User: The target is bacterial indolepyruvate ferredoxin oxidoreductase, possibly a single domain of it: MPNDIKLRIFCTGVGGQGTLLATRLLGEAAMAAGFMAQVSETHGMAQRGGVVESTLVLGALSSPIISLGEADILIGFEVLETFRSLNRCHANTLVVTNIGVNVPYTVATGQTTYPPVAEMLNILQDSVGRLIGLNANDLALQAGSALAVNMVLLGALLSTGRLPFEPEILVKVVQTHTPSKHLTTNLQAFNLGREAAMTLTAAPIHK

The starting binder is a nanobody, numbered sequentially along its chain: EVQLVESGGGLVQAGGSLRLSCVASGIDLENSFLAWYRQPPGNERDWVATIGKKKPYYADSVKGRFTVSRDNAKNTLYLQMNSLEPEDTATYYCWDAFFDIWGQGTLVTVSS

In silico complex, binder last:
Amino acid sequence: MPNDIKLRIFCTGVGGQGTLLATRLLGEAAMAAGFMAQVSETHGMAQRGGVVESTLVLGALSSPIISLGEADILIGFEVLETFRSLNRCHANTLVVTNIGVNVPYTVATGQTTYPPVAEMLNILQDSVGRLIGLNANDLALQAGSALAVNMVLLGALLSTGRLPFEPEILVKVVQTHTPSKHLTTNLQAFNLGREAAMTLTAAPIHK
Amino acid sequence: EVQLVESGGGLVQAGGSLRLSCVASGIDLENSFLAWYRQPPGNERDWVATIGKKKPYYADSVKGRFTVSRDNAKNTLYLQMNSLEPEDTATYYCWDAFFDIWGQGTLVTVSS
């Protein structure tokens, strides 16, 4: 039964990256597949501002809130926000993260420091069950729009096989919920993310 | 609310040792990722060490000389610094990743 499956997906990024749309599309796909789905949206607790968090819970779960250590899947739209969300992860969490850097205003003006990406990725790799890191900024630009980072990450997530429904359902939801003027770009971004993630192995970078 | 307070800095001769403390309030260190950074005079902040859930991580420049640890009962992060060199002179800060909060810093001066 679809509602015997329980899945908690935590999404994090900064404003303008389409985090909320990605979460809603996943929710639409889950409902089309017969799951109960709950979406929740919040602002993060970062000094640097602009942090966006959203959650999707599937199945007969009593709350859309994902507490410490409860995320089954973490989708990170910005690598620092992915790292900062590690306290939501456990040893079996799948992390799909953009490794492209979006320099926040406070770093650009010298108010705060951006941690080294390589060290954040090393710690992520050691802390979770599987890490898929890709430069979604570059792939979105290849598809024709910097705004398509969310489509890249959805495609990457789909390729992992962790979603409990047929891949065709998510593909159709993307197709039907994308305006015709953006359809080619969004499908290309989605496919680029799917392809990029398929060439990555489950093996950690360092152990 | 959430605060990090560093202490233990001071003047020390090259080859010496010093232990820094970072006391946290309003957060539970056991469930957080905390790091030490340092800012040498006139330079940018550099990463020093991070304490993760399974093991600590260190910058190459401090491996074998510095040890990060925590005492969950005291909600305190430590940085044990051995074999100090003049290049270790800096203001040392602790940082909490979850809240993106920095302490005020503690100055370490290593004389030759």

Advisor: All structures and binding outcomes here are computational predictions, and none has been measured.

User: The first round is S32G, at a CDR1 serine with no stable target contact. How does it change binding?

Advisor: It erodes predicted binding, and the nanobody cannot be placed reliably. Lost contacts don't explain this, though glycine may loosen the loop. The starting design remains the current lead.

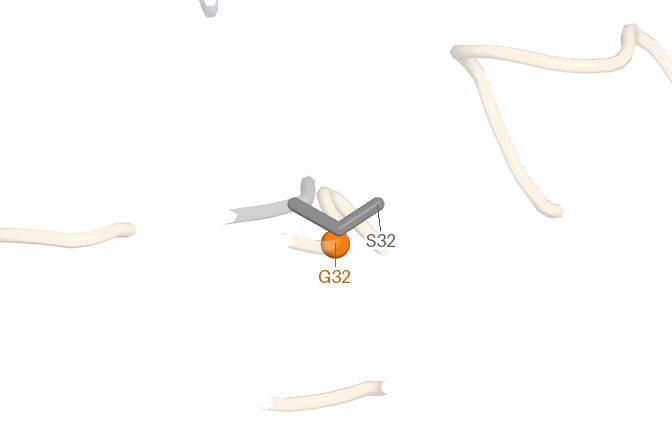
S32G in close-up, with the old side chain gray, the new orange, and no target residues (blue when drawn) nearby. Dashes in these pictures mark polar contacts in a single prediction; the text counts only contacts that most of the models share.

User: Next come F33L, K54G and P56G together. Phe33 rests against target Leu86 and Ile123, Lys54 grazes target Asp126, and Pro56 has no lasting contact. Would this mature affinity?

Advisor: Yes, predicted affinity rises, and all three carry forward. Leu33 keeps target Leu86 and trades Ile123 for Phe83, while neither glycine holds a contact. Leucine may suit that hydrophobic patch, but no single swap can take the credit.

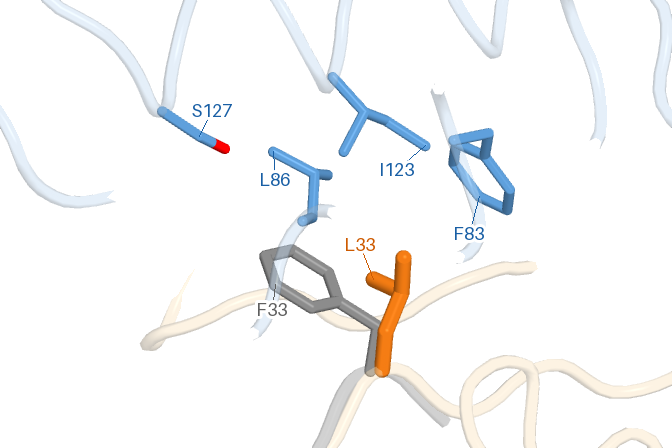
F33L beside target Phe83, Leu86, Ile123 and Ser127.

User: Now L33M, W95K and F98Y. Leu33 touches target Phe83 and Leu86, and Trp95 lies against target Leu80, Phe83, Arg84 and Pro115. Phe98 meets target Asn87 and hydrogen-bonds through its backbone to target Arg84. Would these compromise the hold?

Advisor: Yes, the predicted hold is far weaker, with no dependable pose. Putting charged lysine into tryptophan's largely hydrophobic site is a plausible cause, though the swaps aren't separated.

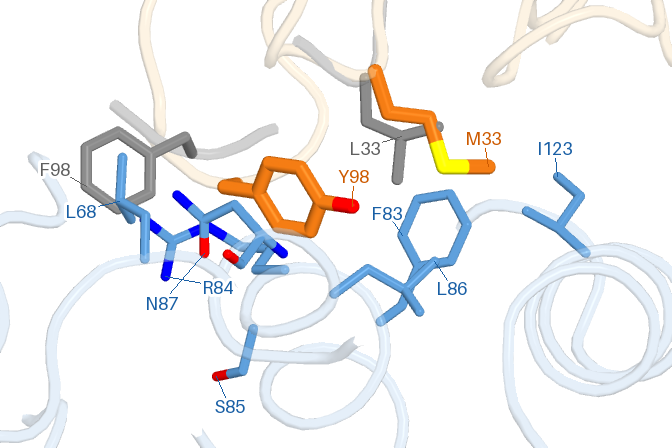
F98Y and L33M overlaid on the lead's pose, near target Phe83, Arg84, Leu86 and Asn87.

User: Take F98D alone, replacing the CDR3 ring that lies against target Asn87. Is binding better or worse?

Advisor: Worse, as modelled. Asp98 keeps the backbone hydrogen bond to target Arg84 but loses the Asn87 contact. A short, charged side chain probably cannot cover the surface the ring does.

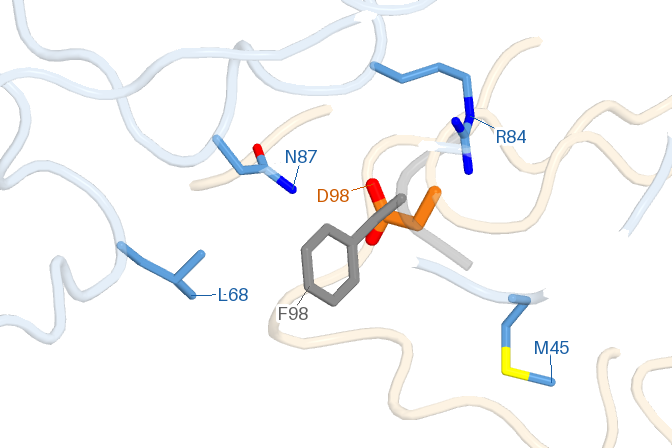
F98D with target Met45, Leu68, Arg84 and Asn87.

User: Neighboring Phe99 only brushes target Met45, Ala46, Gln47 and Arg84. Should F99L keep, gain or lose binding?

Advisor: It is expected to gain, and becomes the current lead. Leu99 just skims target Arg84, while binder Asp100 stops packing against Arg84 and binder Ile101 leaves target Gln47. These contacts don't explain the improvement.

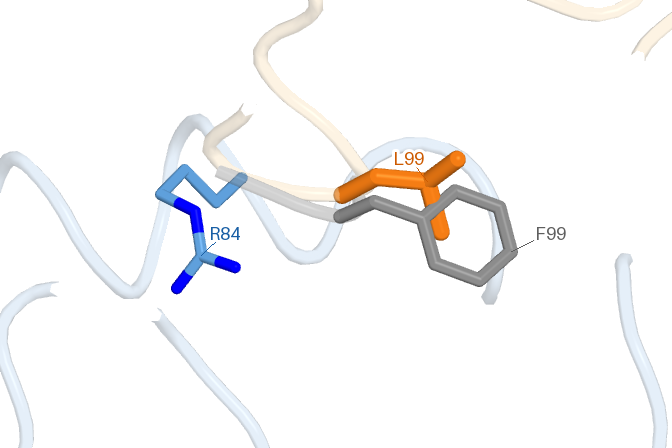
F99L next to target Arg84.

User: Lys55 in CDR2 forms a salt bridge with target Asp126. What's the outcome of K55N?

Advisor: A predicted reduction. Asn55 makes no persistent contact, probably because it lacks both the reach and the positive charge to pair with the aspartate. Lysine stays.

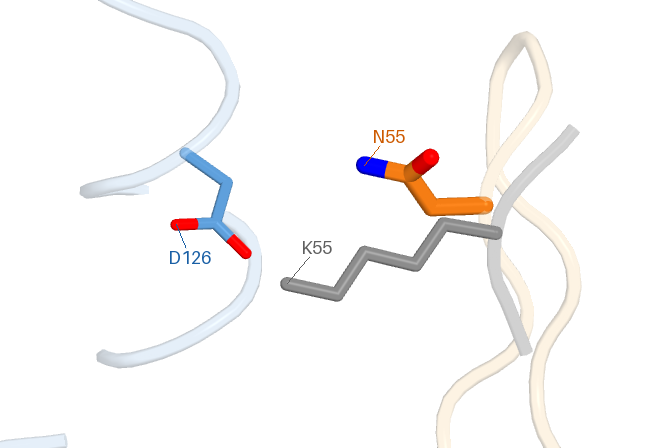
K55N opposite target Asp126.

User: Gly52, also in CDR2, has no regular contact with the target. What does G52Y do to binding?

Advisor: It boosts predicted binding and joins the current lead. Tyr52 settles against target Leu86, so its ring likely covers hydrophobic surface that glycine leaves open.

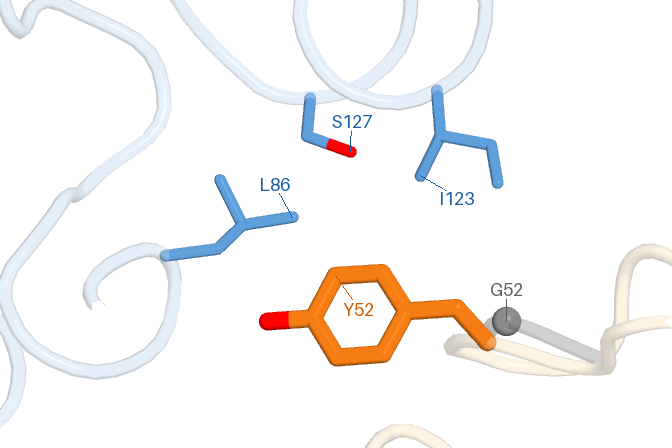
G52Y near target Leu86, Ile123 and Ser127.

User: This round combines K55N, Y57D and D100W. Lys55 pairs with target Asp126, while Tyr57 hydrogen-bonds to it and presses against both it and target Ile123. Asp100 now makes a salt bridge with target Arg48 and a hydrogen bond to its backbone. Is this affinity-maturing?

Advisor: No, predicted affinity falls sharply, and no reliable pose emerges. Both salt bridges lose their binder partners, and Asp57 may repel target Asp126. Only K55N has been tried alone, so the blame can't be divided.

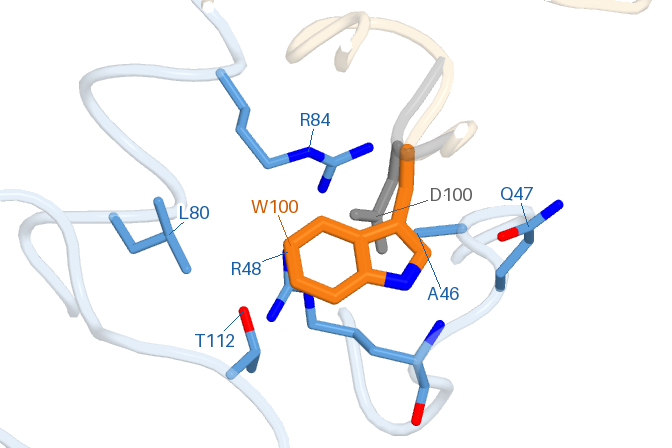
D100W overlaid on the lead's pose, near target Ala46, Gln47, Arg48 and Arg84.

User: Consider Y52D, Y57V and D100N, where Tyr52 covers target Leu86, Tyr57 engages target Ile123 and Asp126, and Asp100 pairs with target Arg48. Is the hold compromised?

Advisor: Yes, severely in the prediction, which leaves the binder's placement uncertain. Losing both rings and the charge facing target Arg48 could each contribute.

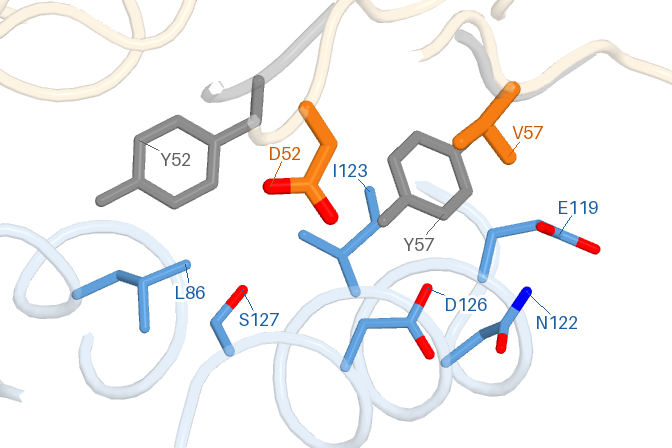
Y57V and Y52D overlaid on the lead's pose, near target Leu86, Ile123 and Asp126.

User: In the current lead, Phe98 lies across target Arg84, Leu86 and Asn87, keeping its backbone bond to Arg84. Is F98L better or worse?

Advisor: Far worse, by prediction. Leu98 still touches target Arg84 and Asn87 but loses Leu86 and the hydrogen bond. Binder Trp95 also slips off target Phe83, although binder Asp100 gains packing against target Arg48. Hydrophobicity alone seems insufficient, and the broad ring may help seat CDR3.

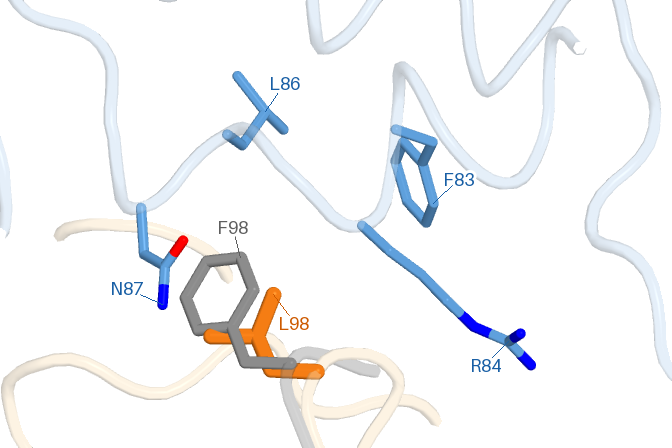
F98L among target Phe83, Arg84, Leu86 and Asn87.

User: D100T replaces the CDR3 aspartate that bonds to target Arg48's side chain and backbone. Does it keep, gain or lose binding?

Advisor: It is expected to lose binding. Thr100 instead leans on target Arg84 and hydrogen-bonds to it, which apparently doesn't make up for the lost charge pair. Aspartate stays.

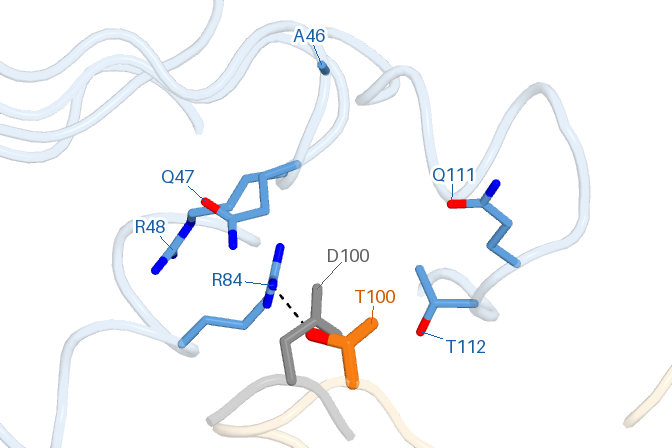
D100T with nearby target residues, including Arg48 and Arg84.

User: What's the outcome of F98E, replacing the ring that spans target Arg84, Leu86 and Asn87?

Advisor: A large predicted reduction. Glu98 retains the backbone bond and the Asn87 contact, but no longer packs against target Arg84 or Leu86, and forms no salt bridge. As with aspartate and leucine, the missing ring is the likely cause.

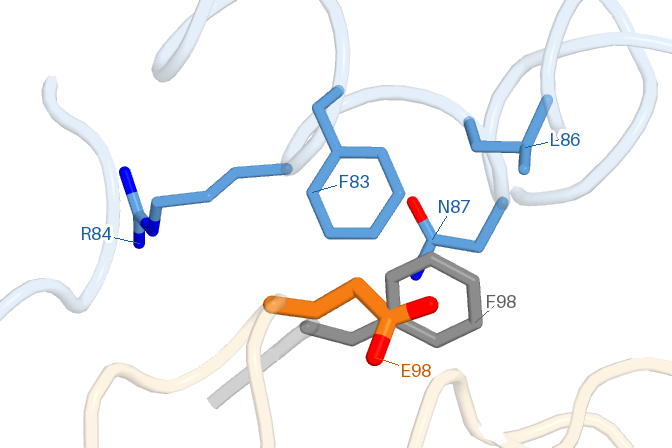
F98E beside target Phe83, Arg84, Leu86 and Asn87.

User: Leu99 makes only glancing contact with target Arg84. How does L99W change binding?

Advisor: It leaves predicted binding about as is, so leucine stays. Trp99 also just grazes that arginine. Since this bulky ring is tolerated, smaller size alone is unlikely to explain the earlier F99L gain.

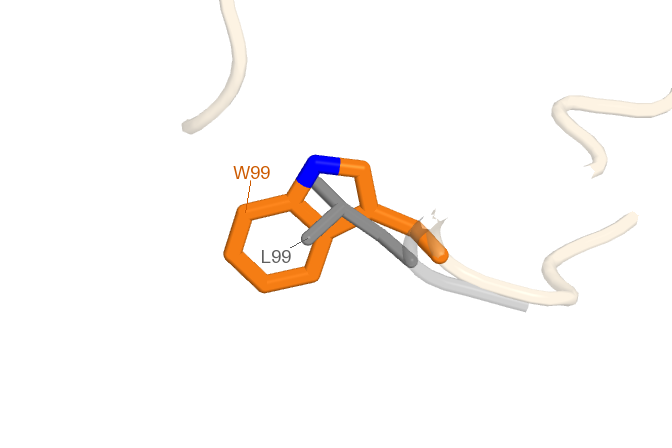
L99W, with no target residue close enough to be drawn.

User: Leu33 in CDR1 now rests on target Phe83. Would L33Y mature affinity?

Advisor: No, predicted affinity drops steeply, without a trustworthy pose. The starting design accommodates phenylalanine here, so the trouble may be tyrosine's hydroxyl in a hydrophobic spot, or crowding now that binder Tyr52 is present.

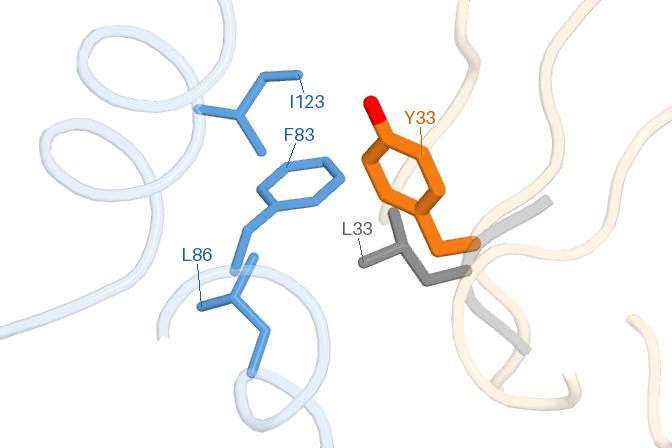
L33Y near target Phe83, Leu86 and Ile123.

User: Try Y57V, F98L and D100G. Tyr57 contacts target Ile123 and Asp126, Phe98 spans target Arg84, Leu86 and Asn87, and Asp100 pairs with target Arg48. Would the hold suffer?

Advisor: Yes, the modelled hold is much weaker, and the pose is unresolved. F98L is already very costly alone, so this says little about the other two swaps.

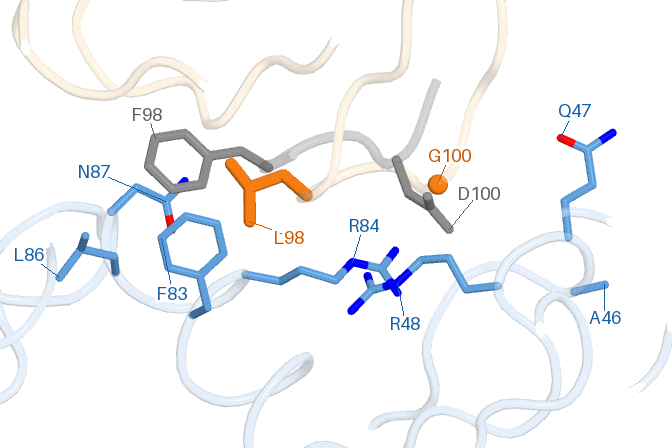
F98L and D100G with target residues including Arg48, Arg84, Leu86 and Asn87.

User: Tyr57 sits against target Ile123 and Asp126, hydrogen-bonding to the latter. Is Y57W better or worse?

Advisor: Neither, as predicted binding looks about equal, and tyrosine stays. Trp57 preserves the packing and the hydrogen bond, probably because it too is an aromatic hydrogen-bond donor.

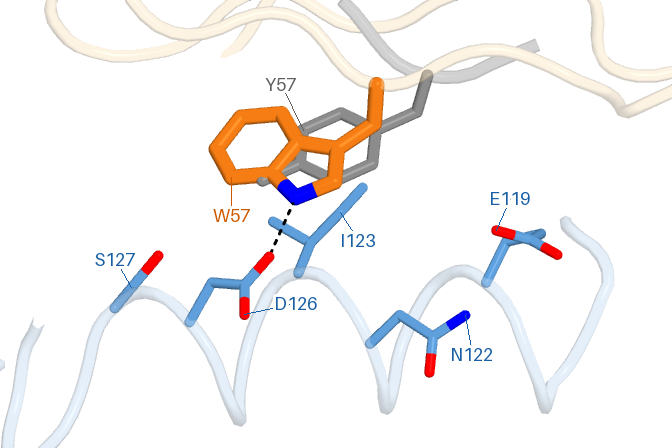
Y57W with target Glu119, Asn122, Ile123, Asp126 and Ser127.

User: Which design is best overall, and what does this target want?

Advisor: The best carries F33L, G52Y, K54G, P56G and F99L. It is predicted to bind far better than the start, with a confidently modelled interface.

Its sequence is: EVQLVESGGGLVQAGGSLRLSCVASGIDLENSLLAWYRQPPGNERDWVATIYKGKGYYADSVKGRFTVSRDNAKNTLYLQMNSLEPEDTATYYCWDAFLDIWGQGTLVTVSS

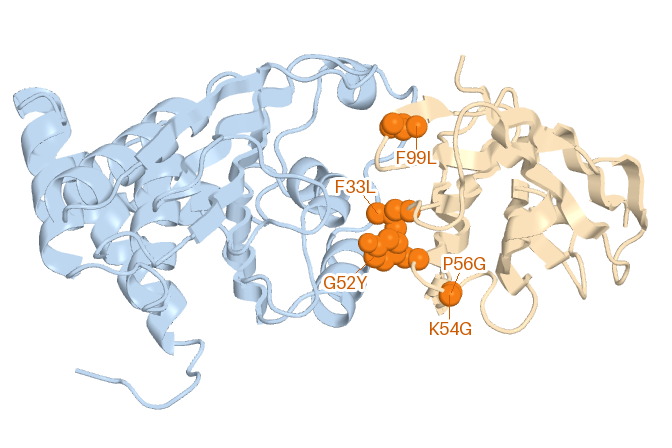
The final complex, with the target pale blue, the binder pale orange and the changed side chains as orange spheres.

The predictions favor hydrophobic cover over the target's helical surface around Phe83 and Leu86, supplied by binder Leu33, Tyr52, Trp95 and Phe98. Phe98 outperforms every replacement tried alone, and its backbone joins that of binder Ala97 in hydrogen-bonding to target Arg84.

They also favor complementary charges, with binder Lys55 facing target Asp126 and binder Asp100 facing target Arg48. Binder position 57 suits an aromatic hydrogen-bond donor, either tyrosine or tryptophan, while position 99 takes leucine or tryptophan about equally. Binder Trp47, against target Pro116 and Glu119, and binder Thr50, against target Ile123, complete the interface but are untested.

On the binder, the predictions argue against glycine at 32, tyrosine at 33, leucine or acidic residues at 98, and giving up the charge at 55 or 100.